The target is an SMI1-KNR4 cell-wall protein from Micromonosporaceae, possibly a single domain of it: MELTEFEALAEPFCREAAEQQARYGFNPIEGLTVTAAEIAAVERGMAVTLPDRYKAFLTRFGAGLFGFVELFPIVPVPGRYDDLRTVNDQEFPDRDFVVVAPVGTGDHWGFPVVAGRCQEQVWFHYHDVDDDELVAADFLEFLAEQGLKSCSDRALERRD

The starting design is a minibinder of 63 residues: SPDYAFLYFLKTYFKYIKQLKNKEYKLELVDYFYEAFKKLDGGKNAEEGKKAYEDTRAEIEAE

Modelled complex:
């Protein structure tokens, strides 16, 4: 999926998020945006190359809450220990896999790593079994399916 | 996808809602997302969803 295609799919959600922010001060888009330089610093620190579509999302929309996906921050948030590097130093110190968001069951979504390069495909990584499942061909397809579908307004539109 | 997805996001949204300042708006949002959860979850996590809702609402009311 291309970024412009994802932006078109996300537009109704972004509009509703802005309305909720204006009315209630609640925003299902946390919007922790980062620069290419900040991403490159994390890639160096983790000794991996992150997928291009994941990096494109991070600069355009940002990490943190995005609908029903909580992406780990790229830059550490003061008083928090849930940034990408901190989580992956605990979960995958050997860098066989990079986790990017919790599922909420101890499981995670993430990328397999081959020769220091994150693959484009997003996998569901089970914490208690060695049986990962392919979820999406790339990060933007993953977010379109998991982040946008999980919104209450989006789910009402898709109940059929 | 796991049957827990809507319960996880109900609790996640309640976490963010509790950080808001306006008590009346917090109660309105908690009620709104609980009603949405009940429709989407299909009763699969009804007891845990109700507990999360009641606990969150009581916490806000006590502010």
């Amino acid at each position: 999926m291309e970024l412009t295609e994802f932006e078109a799919l996300a537009e109704p959600f972004c509009r509703e998020a802005a309305e909720q922010q204006a009315r209630y001060g609640f925003n299902p888009i946390e919007g922790l945006t980062v620069t290419a330089a900040e991403i490159a610093a994390v890639e160096r620190g983790m000794a991996v190359t992150l997928p291009d579509r994941y990096k494109a999302f991070l600069t355009r929309f940002g990490a943190g809450l995005f609908g029903f996906v909580e992406l780990f921050p790229i830059v550490p948030v003061p008083g928090r220990y849930d940034d990408l590097r901190t989580v992956n130093d605990q979960e995958f110190p050997d860098r066989d896999f990079v986790v990017v968001a919790p599922v909420g069951t101890g499981d995670h979504w993430g990328f397999p790593v081959v020769a220091g390069r994150c693959q484009e495909q997003v996998w569901f990584h089970y914490h208690d079994v060695d049986d990962d499942e392919l979820v999406a061909a790339d990060f933007l397809e993953f977010l379109a399916e998991q982040g946008l579908k999980s919104c209450s307004d989006r789910a009402l539109e898709r109940r059929d | 996808s796991p049957d827990y997805a809507f319960l996880y996001f109900l609790k996640t949204y309640f976490k963010y809602i509790k950080q808001l300042k306006n008590k009346e708006y917090k109660l309105e949002l908690v009620d709104y997302f609980y009603e949405a959860f009940k429709k989407l979850d299909g009763g699969k996590n009804a007891e845990e969803g109700k507990k999360a809702y009641e606990d969150t609402r009581a916490e806000i009311e006590a502010e």

The site is built largely from target loops. It offers hydrophobic side chains at F26, L65, F68 and V69, a carboxylate at E70, and an aromatic ring on a helix at Y24. From binder helix 1, F9 rests on target F68 and V69, Y13 lies against F26, L65 and F68, and Y8, K15 and Y16 make polar contacts with E70. From binder helix 2, Y25, E28, L29 and F33 gather around target Y24 and F26.

All structures and outcomes here are computed predictions, and none is an experimental measurement. Each mutant is made from and compared with the current lead, the best design so far.

We begin with P2T. Binder P2, at the start of helix 1, has no steady contact with the target. Introduced into the starting design, P2T produces essentially no change in predicted binding. Threonine finds no steady partner either, which probably explains the result. Proline stays.

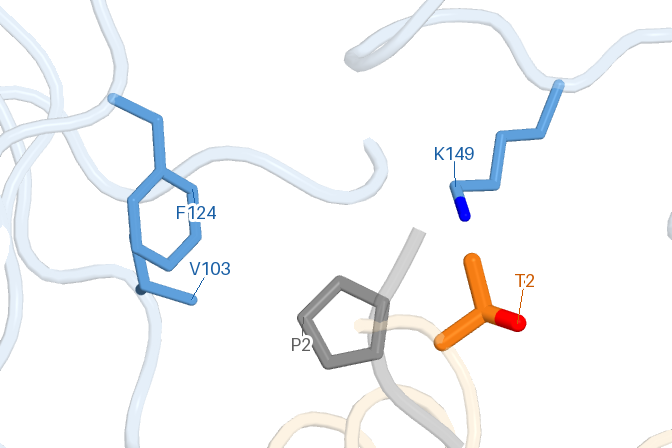
The P2T edit, with the old side chain in gray, the new one in orange, and target V103, F124 and K149 in blue. In every panel, a dashed line is a polar contact in that particular model; the text goes by what most predictions agree on, which may be fewer bonds.

The next mutant combines K15D and L29A. Binder K15 on helix 1 forms a salt bridge with target E70, and L29 on helix 2 sits against target Y24 and F26. The binder with both edits is predicted to be a far weaker hit than the current lead. It cannot be placed reliably on the target. Charge repulsion and lost hydrophobic bulk are both plausible causes, but this mutant cannot separate them. Neither edit is kept.

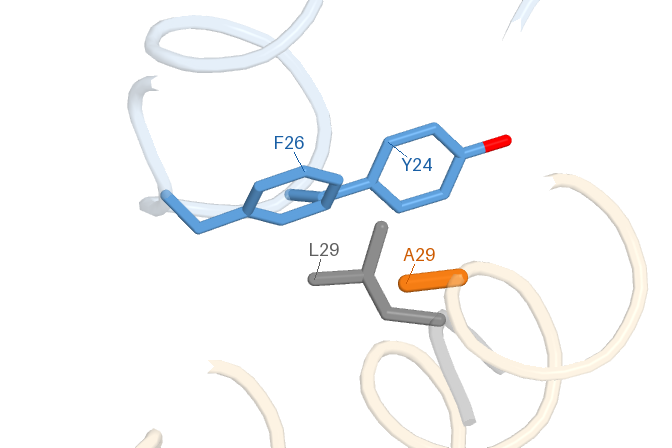
The L29A edit, with target Y24 and F26.

F33Y adds a hydroxyl to a helix 2 ring that leans on target F26. This edit strengthens modelled binding. Tyrosine keeps the F26 contact and also meets target Q20, forming a hydrogen bond. Elsewhere, binder L40 reaches target F68, among other small changes. The likely lesson is that a ring at the edge of a hydrophobic patch can add a polar contact without giving up its packing. F33Y is carried forward.

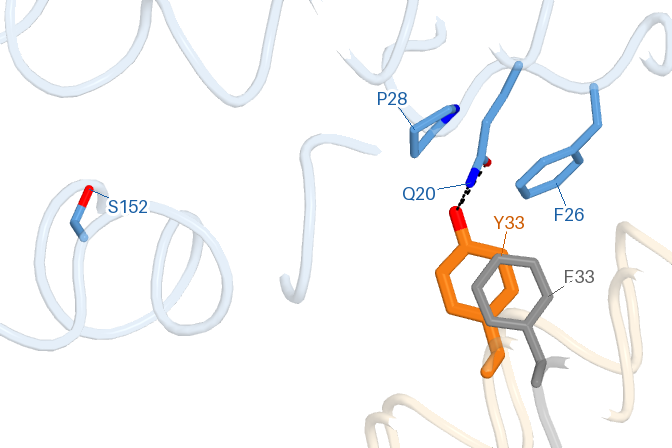
The F33Y edit, with target Q20, F26, P28 and S152.

E28M replaces a helix 2 glutamate that forms a salt bridge with target R23 and both touches and hydrogen-bonds to target Y24. The computed binding call for E28M is a loss. Methionine still lies against Y24 but makes neither polar interaction, so the carboxylate appears to be what matters. Glutamate stays.

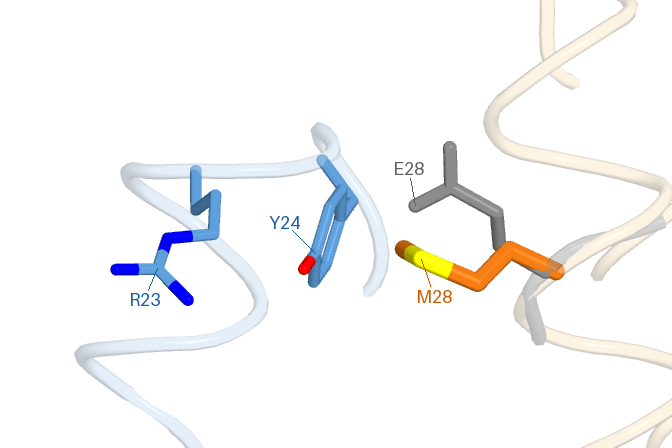
The E28M edit, with target R23 and Y24.

I17M alters a helix 1 residue in contact with target F26. Against the current lead, this mutant ranks about equally for predicted binding. Methionine reaches the same ring, suggesting that either hydrophobic side chain can cover it. The edit is not kept.

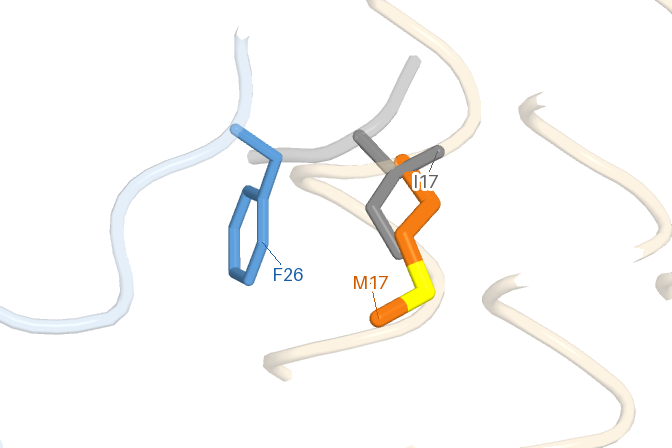
The I17M edit, with target F26.

L29D returns to the binder leucine that sits against target Y24 and F26. The predicted outcome for engagement of the target is a large loss. No dependable bound arrangement emerges. Aspartate probably costs both hydrophobic contact and the energy of stripping water from a charge. The earlier mutant containing L29A is also consistent with a need for nonpolar bulk here, and leucine stays.

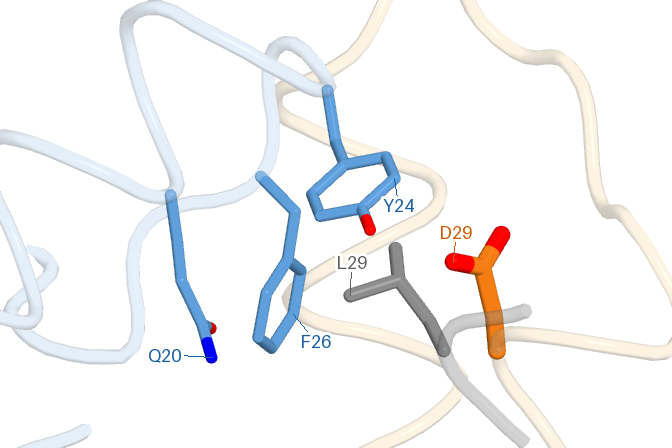
The L29D variant laid onto the earlier design's pose, with target Q20, Y24 and F26.

L40M changes a helix 2 leucine that now touches target F68, K149 and S150. Introduced into the current lead, it produces no appreciable change in predicted binding. Methionine retains only the S150 contact, which suggests that leucine's other contacts contribute little. The lead is unchanged.

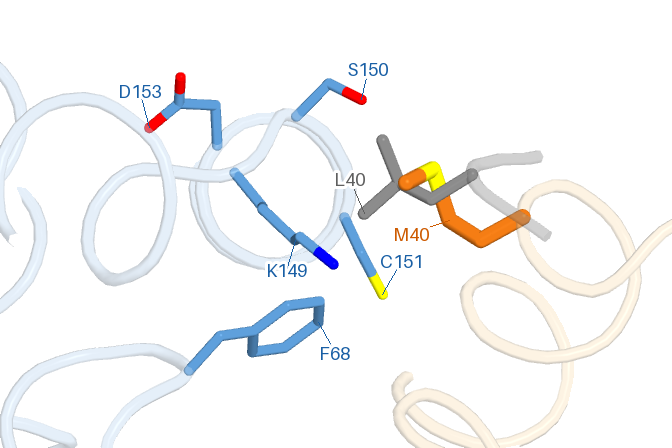
The L40M edit, with target F68, K149, S150, C151 and D153.

Y25E removes a helix 2 ring that rests on target Y24. The binder with Y25E is predicted to be a comparable hit to the current lead. Glutamate also lies against Y24, so this contact does not seem to require an aromatic residue. Tyrosine is retained.

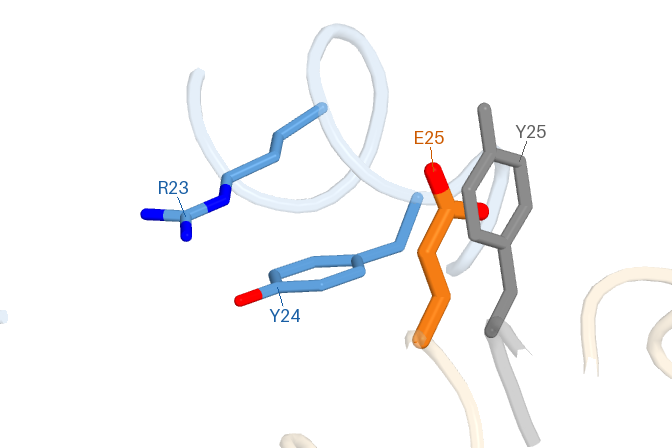
The Y25E edit, with target R23 and Y24.

Y32I replaces a helix 2 tyrosine that hydrogen-bonds to target E16. This edit strengthens predicted binding. Isoleucine settles against target Y24, the binder shifts, and binder Y16 gains contact with target F26. An exposed hydrogen bond competes with water, so trading it for hydrophobic packing may pay, although the shift could also contribute. Y32I joins F33Y in the lead.

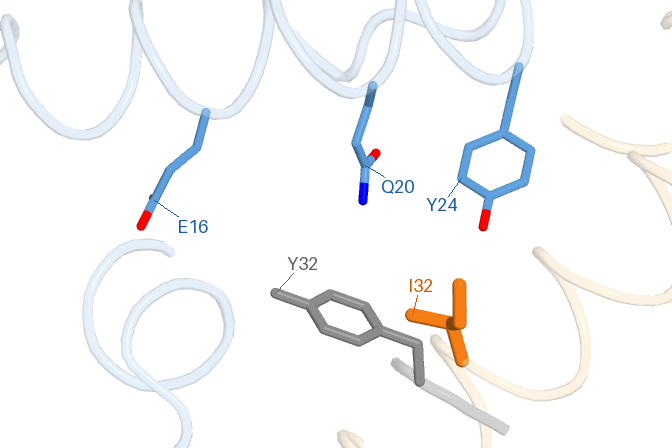
The Y32I edit, with target E16, Q20 and Y24.

Y13E changes a helix 1 tyrosine that lies among target F26, P28 and L65 and hydrogen-bonds to the backbone of G67. The computed binding call is a large loss. The mutant has no trustworthy placement on the target. Glutamate lacks both the ring and the hydroxyl donor, and would presumably put a charge in nonpolar surroundings. Tyrosine stays.

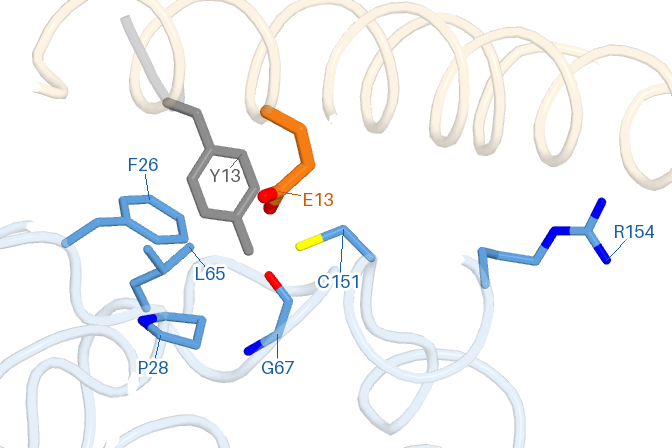
The Y13E edit, with target residues including F26, P28, L65 and G67.

F9I puts a smaller, branched side chain where helix 1 meets target F68 and V69. Compared with the current lead, this mutant ranks far higher for predicted binding. Isoleucine keeps the same partners, but the binder moves. Its S1 backbone hydrogen-bonds to target D107, its P2 meets target Y126, and its Y4 meets target T105, while its K15 loses the salt bridge to target E70. The gain may come from this repositioning more than from isoleucine's own contacts. F9I is carried forward.

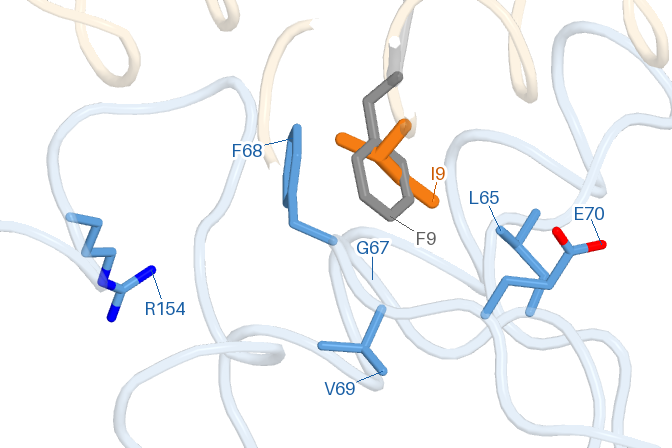
The F9I edit, with target residues including F68, V69 and E70.

L40A trims the binder leucine, which in this pose touches target F68, K149 and L156. The modelled outcome for engagement of the target is essentially no change. Alanine still reaches F68 and K149, while contacts elsewhere are both gained and lost. Again, a long side chain seems dispensable here. The lead keeps leucine.

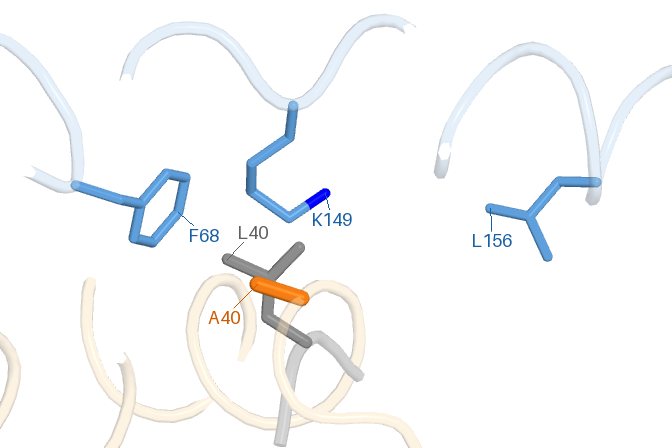
The L40A edit, with target F68, K149 and L156.

Y16K replaces a helix 1 tyrosine that covers target F26 and L65 and hydrogen-bonds to E70. Placed in the current lead, it produces little net change in predicted binding. Lysine preserves the hydrophobic contacts and forms a salt bridge with target E30, but also approaches the positive charge of target R80. These effects may cancel, and the edit is not kept.

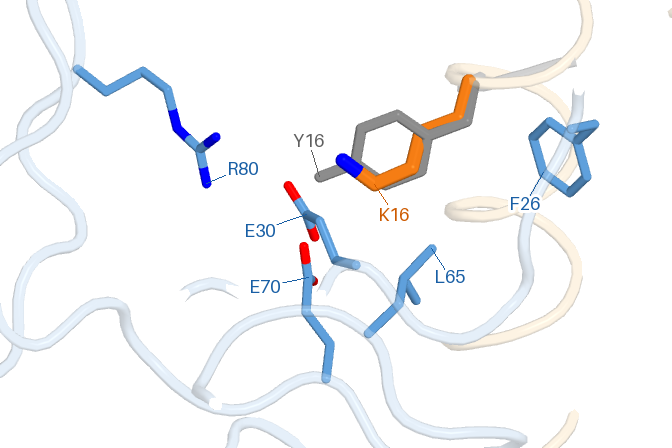
The Y16K edit, with target F26, E30, L65, E70 and R80.

Y8N shortens a helix 1 residue that hydrogen-bonds to target E70 and lies along P102, V103 and G104. The binder with Y8N is expected to bind about as well as the current lead. Asparagine holds only V103 and G104, so the bond from this position to E70 seems to add little. Tyrosine remains.

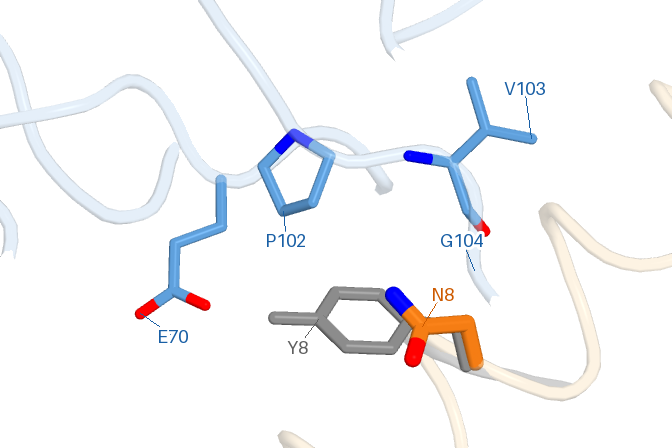
The Y8N edit, with target E70, P102, V103 and G104.

Now take I9F and L40A together. Binder I9 touches target F68 and V69, and binder L40 touches target F68, K149 and L156. The pair strengthens predicted binding. The restored phenylalanine reaches target E70 and W109 as well as F68 and V69, while alanine keeps F68 and binder A36 gains target S150.

Note that F9I was itself a large predicted gain, and L40A alone was neutral. Perhaps the smaller residue at binder position 40 lets phenylalanine seat differently, but the contacts do not fully explain the reversal, and neither edit earns the credit alone. Both are carried forward.

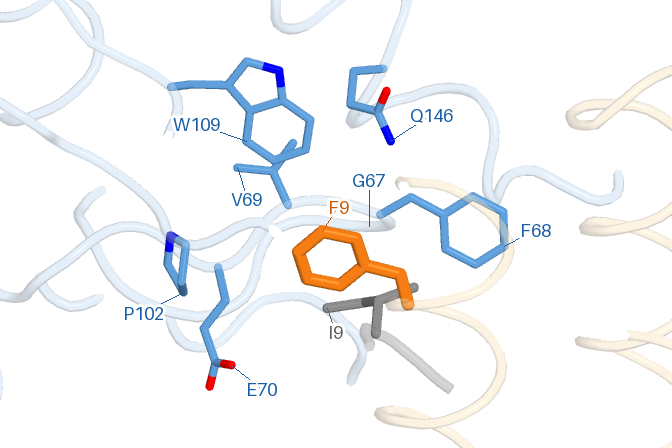
The I9F edit, with target residues including F68, V69, E70 and W109.

F6Y adds a hydroxyl to a helix 1 ring lying against target F68, Q146 and K149. The computed binding call is about the same. Tyrosine keeps those partners and, unlike binder Y33, gains no hydrogen bond, which may be why it brings no benefit. Phenylalanine stays.

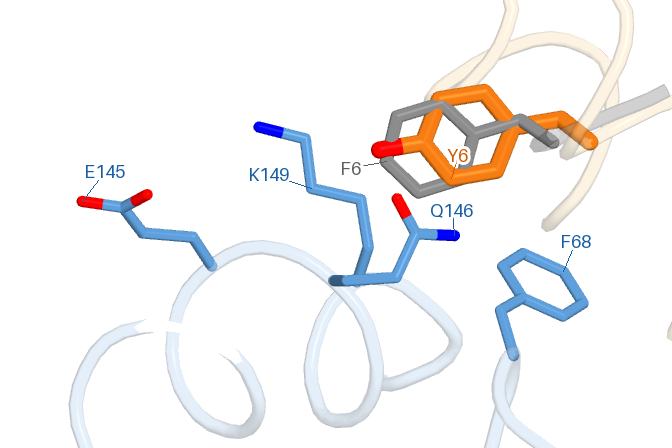
The F6Y edit, with target F68, E145, Q146 and K149.

K39E reverses the charge of a helix 2 lysine that only grazes target D153. Set against the current lead, this mutant ranks lower for predicted binding. Glutamate puts a negative charge near that aspartate. Repulsion is the likely cause, since charges interact without close packing. Lysine is retained.

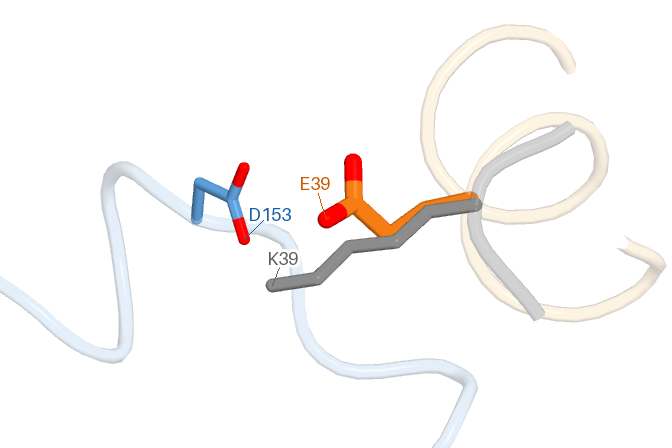
The K39E edit, with target D153.

P2K and Y8Q come together on helix 1. Binder P2 rests on target F124 and E133, and binder Y8 on target V103 and G104. The predicted outcome for engagement of the target is a loss. Lysine keeps only F124, glutamine moves to target T105, and binder Y33 and A36 both lose target F68. Other substitutions at each position were tolerated singly, and we cannot tell which edit is responsible here. Neither is kept.

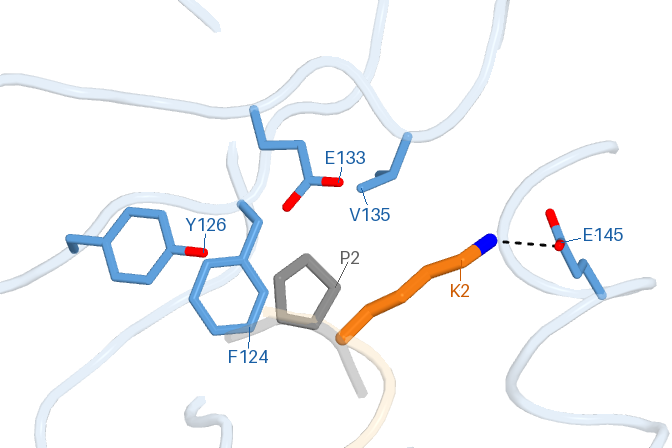
The P2K edit, with target residues including F124, Y126 and E133.

A36G removes a helix 2 methyl group that fits against target F68 and S150. Introduced into the current lead, it produces a large loss in predicted binding. Glycine scarcely reaches either residue, and binder Y33 also loses F68. The edit probably leaves a gap at the interface, and glycine's flexibility may destabilize the helix as well. Alanine stays.

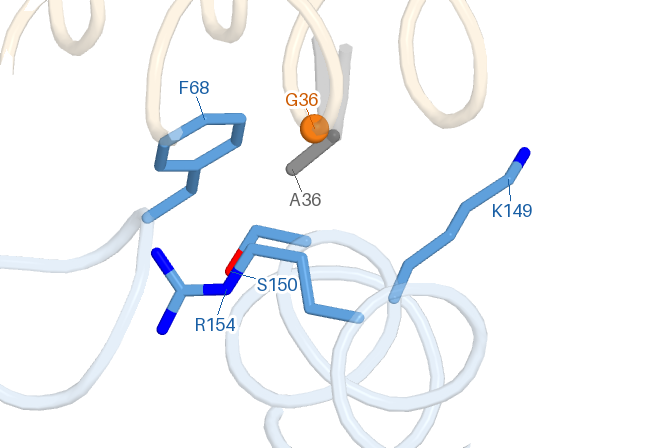
The A36G edit, with target F68, K149, S150 and R154.

The best design overall is the lead obtained with I9F and L40A. It differs from the start by Y32I, F33Y and L40A, since position 9 is phenylalanine again. It ranks far above the start for predicted binding, and its interface is modelled with confidence.

Its sequence is: SPDYAFLYFLKTYFKYIKQLKNKEYKLELVDIYYEAFKKADGGKNAEEGKKAYEDTRAEIEAE

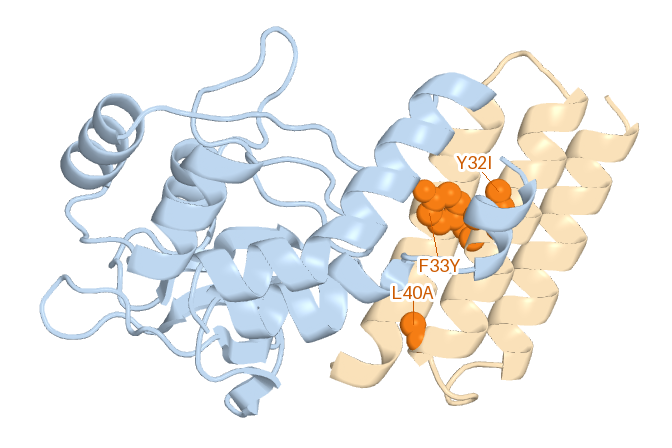
The whole final complex, with the target in pale blue, the binder in pale orange, and side chains that differ from the start as orange spheres.

What does this target want from a binder? The predictions favor hydrophobic cover over target Y24, F26 and F68, with selected polar contacts around it. On binder helix 1, that means tyrosine at position 13, combining ring packing with a hydrogen bond to the target backbone, and a hydrophobic residue at 9, where the choice between phenylalanine and isoleucine appears to depend on context. On binder helix 2, they favor leucine at 29, isoleucine at 32 and alanine at 36 for packing, with glutamate at 28 facing target R23 and Y24, and tyrosine at 33 reaching target Q20. Alanine at binder position 40 is favored in combination with F9.

Binder positions 2, 6, 8, 16, 17 and 25 tolerate the single edits tried, although P2K with Y8Q is disfavored. The predictions argue against an acidic residue at binder position 13 or 29, a negative charge at 39 beside target D153, loss of the carboxylate at 28, and glycine at 36.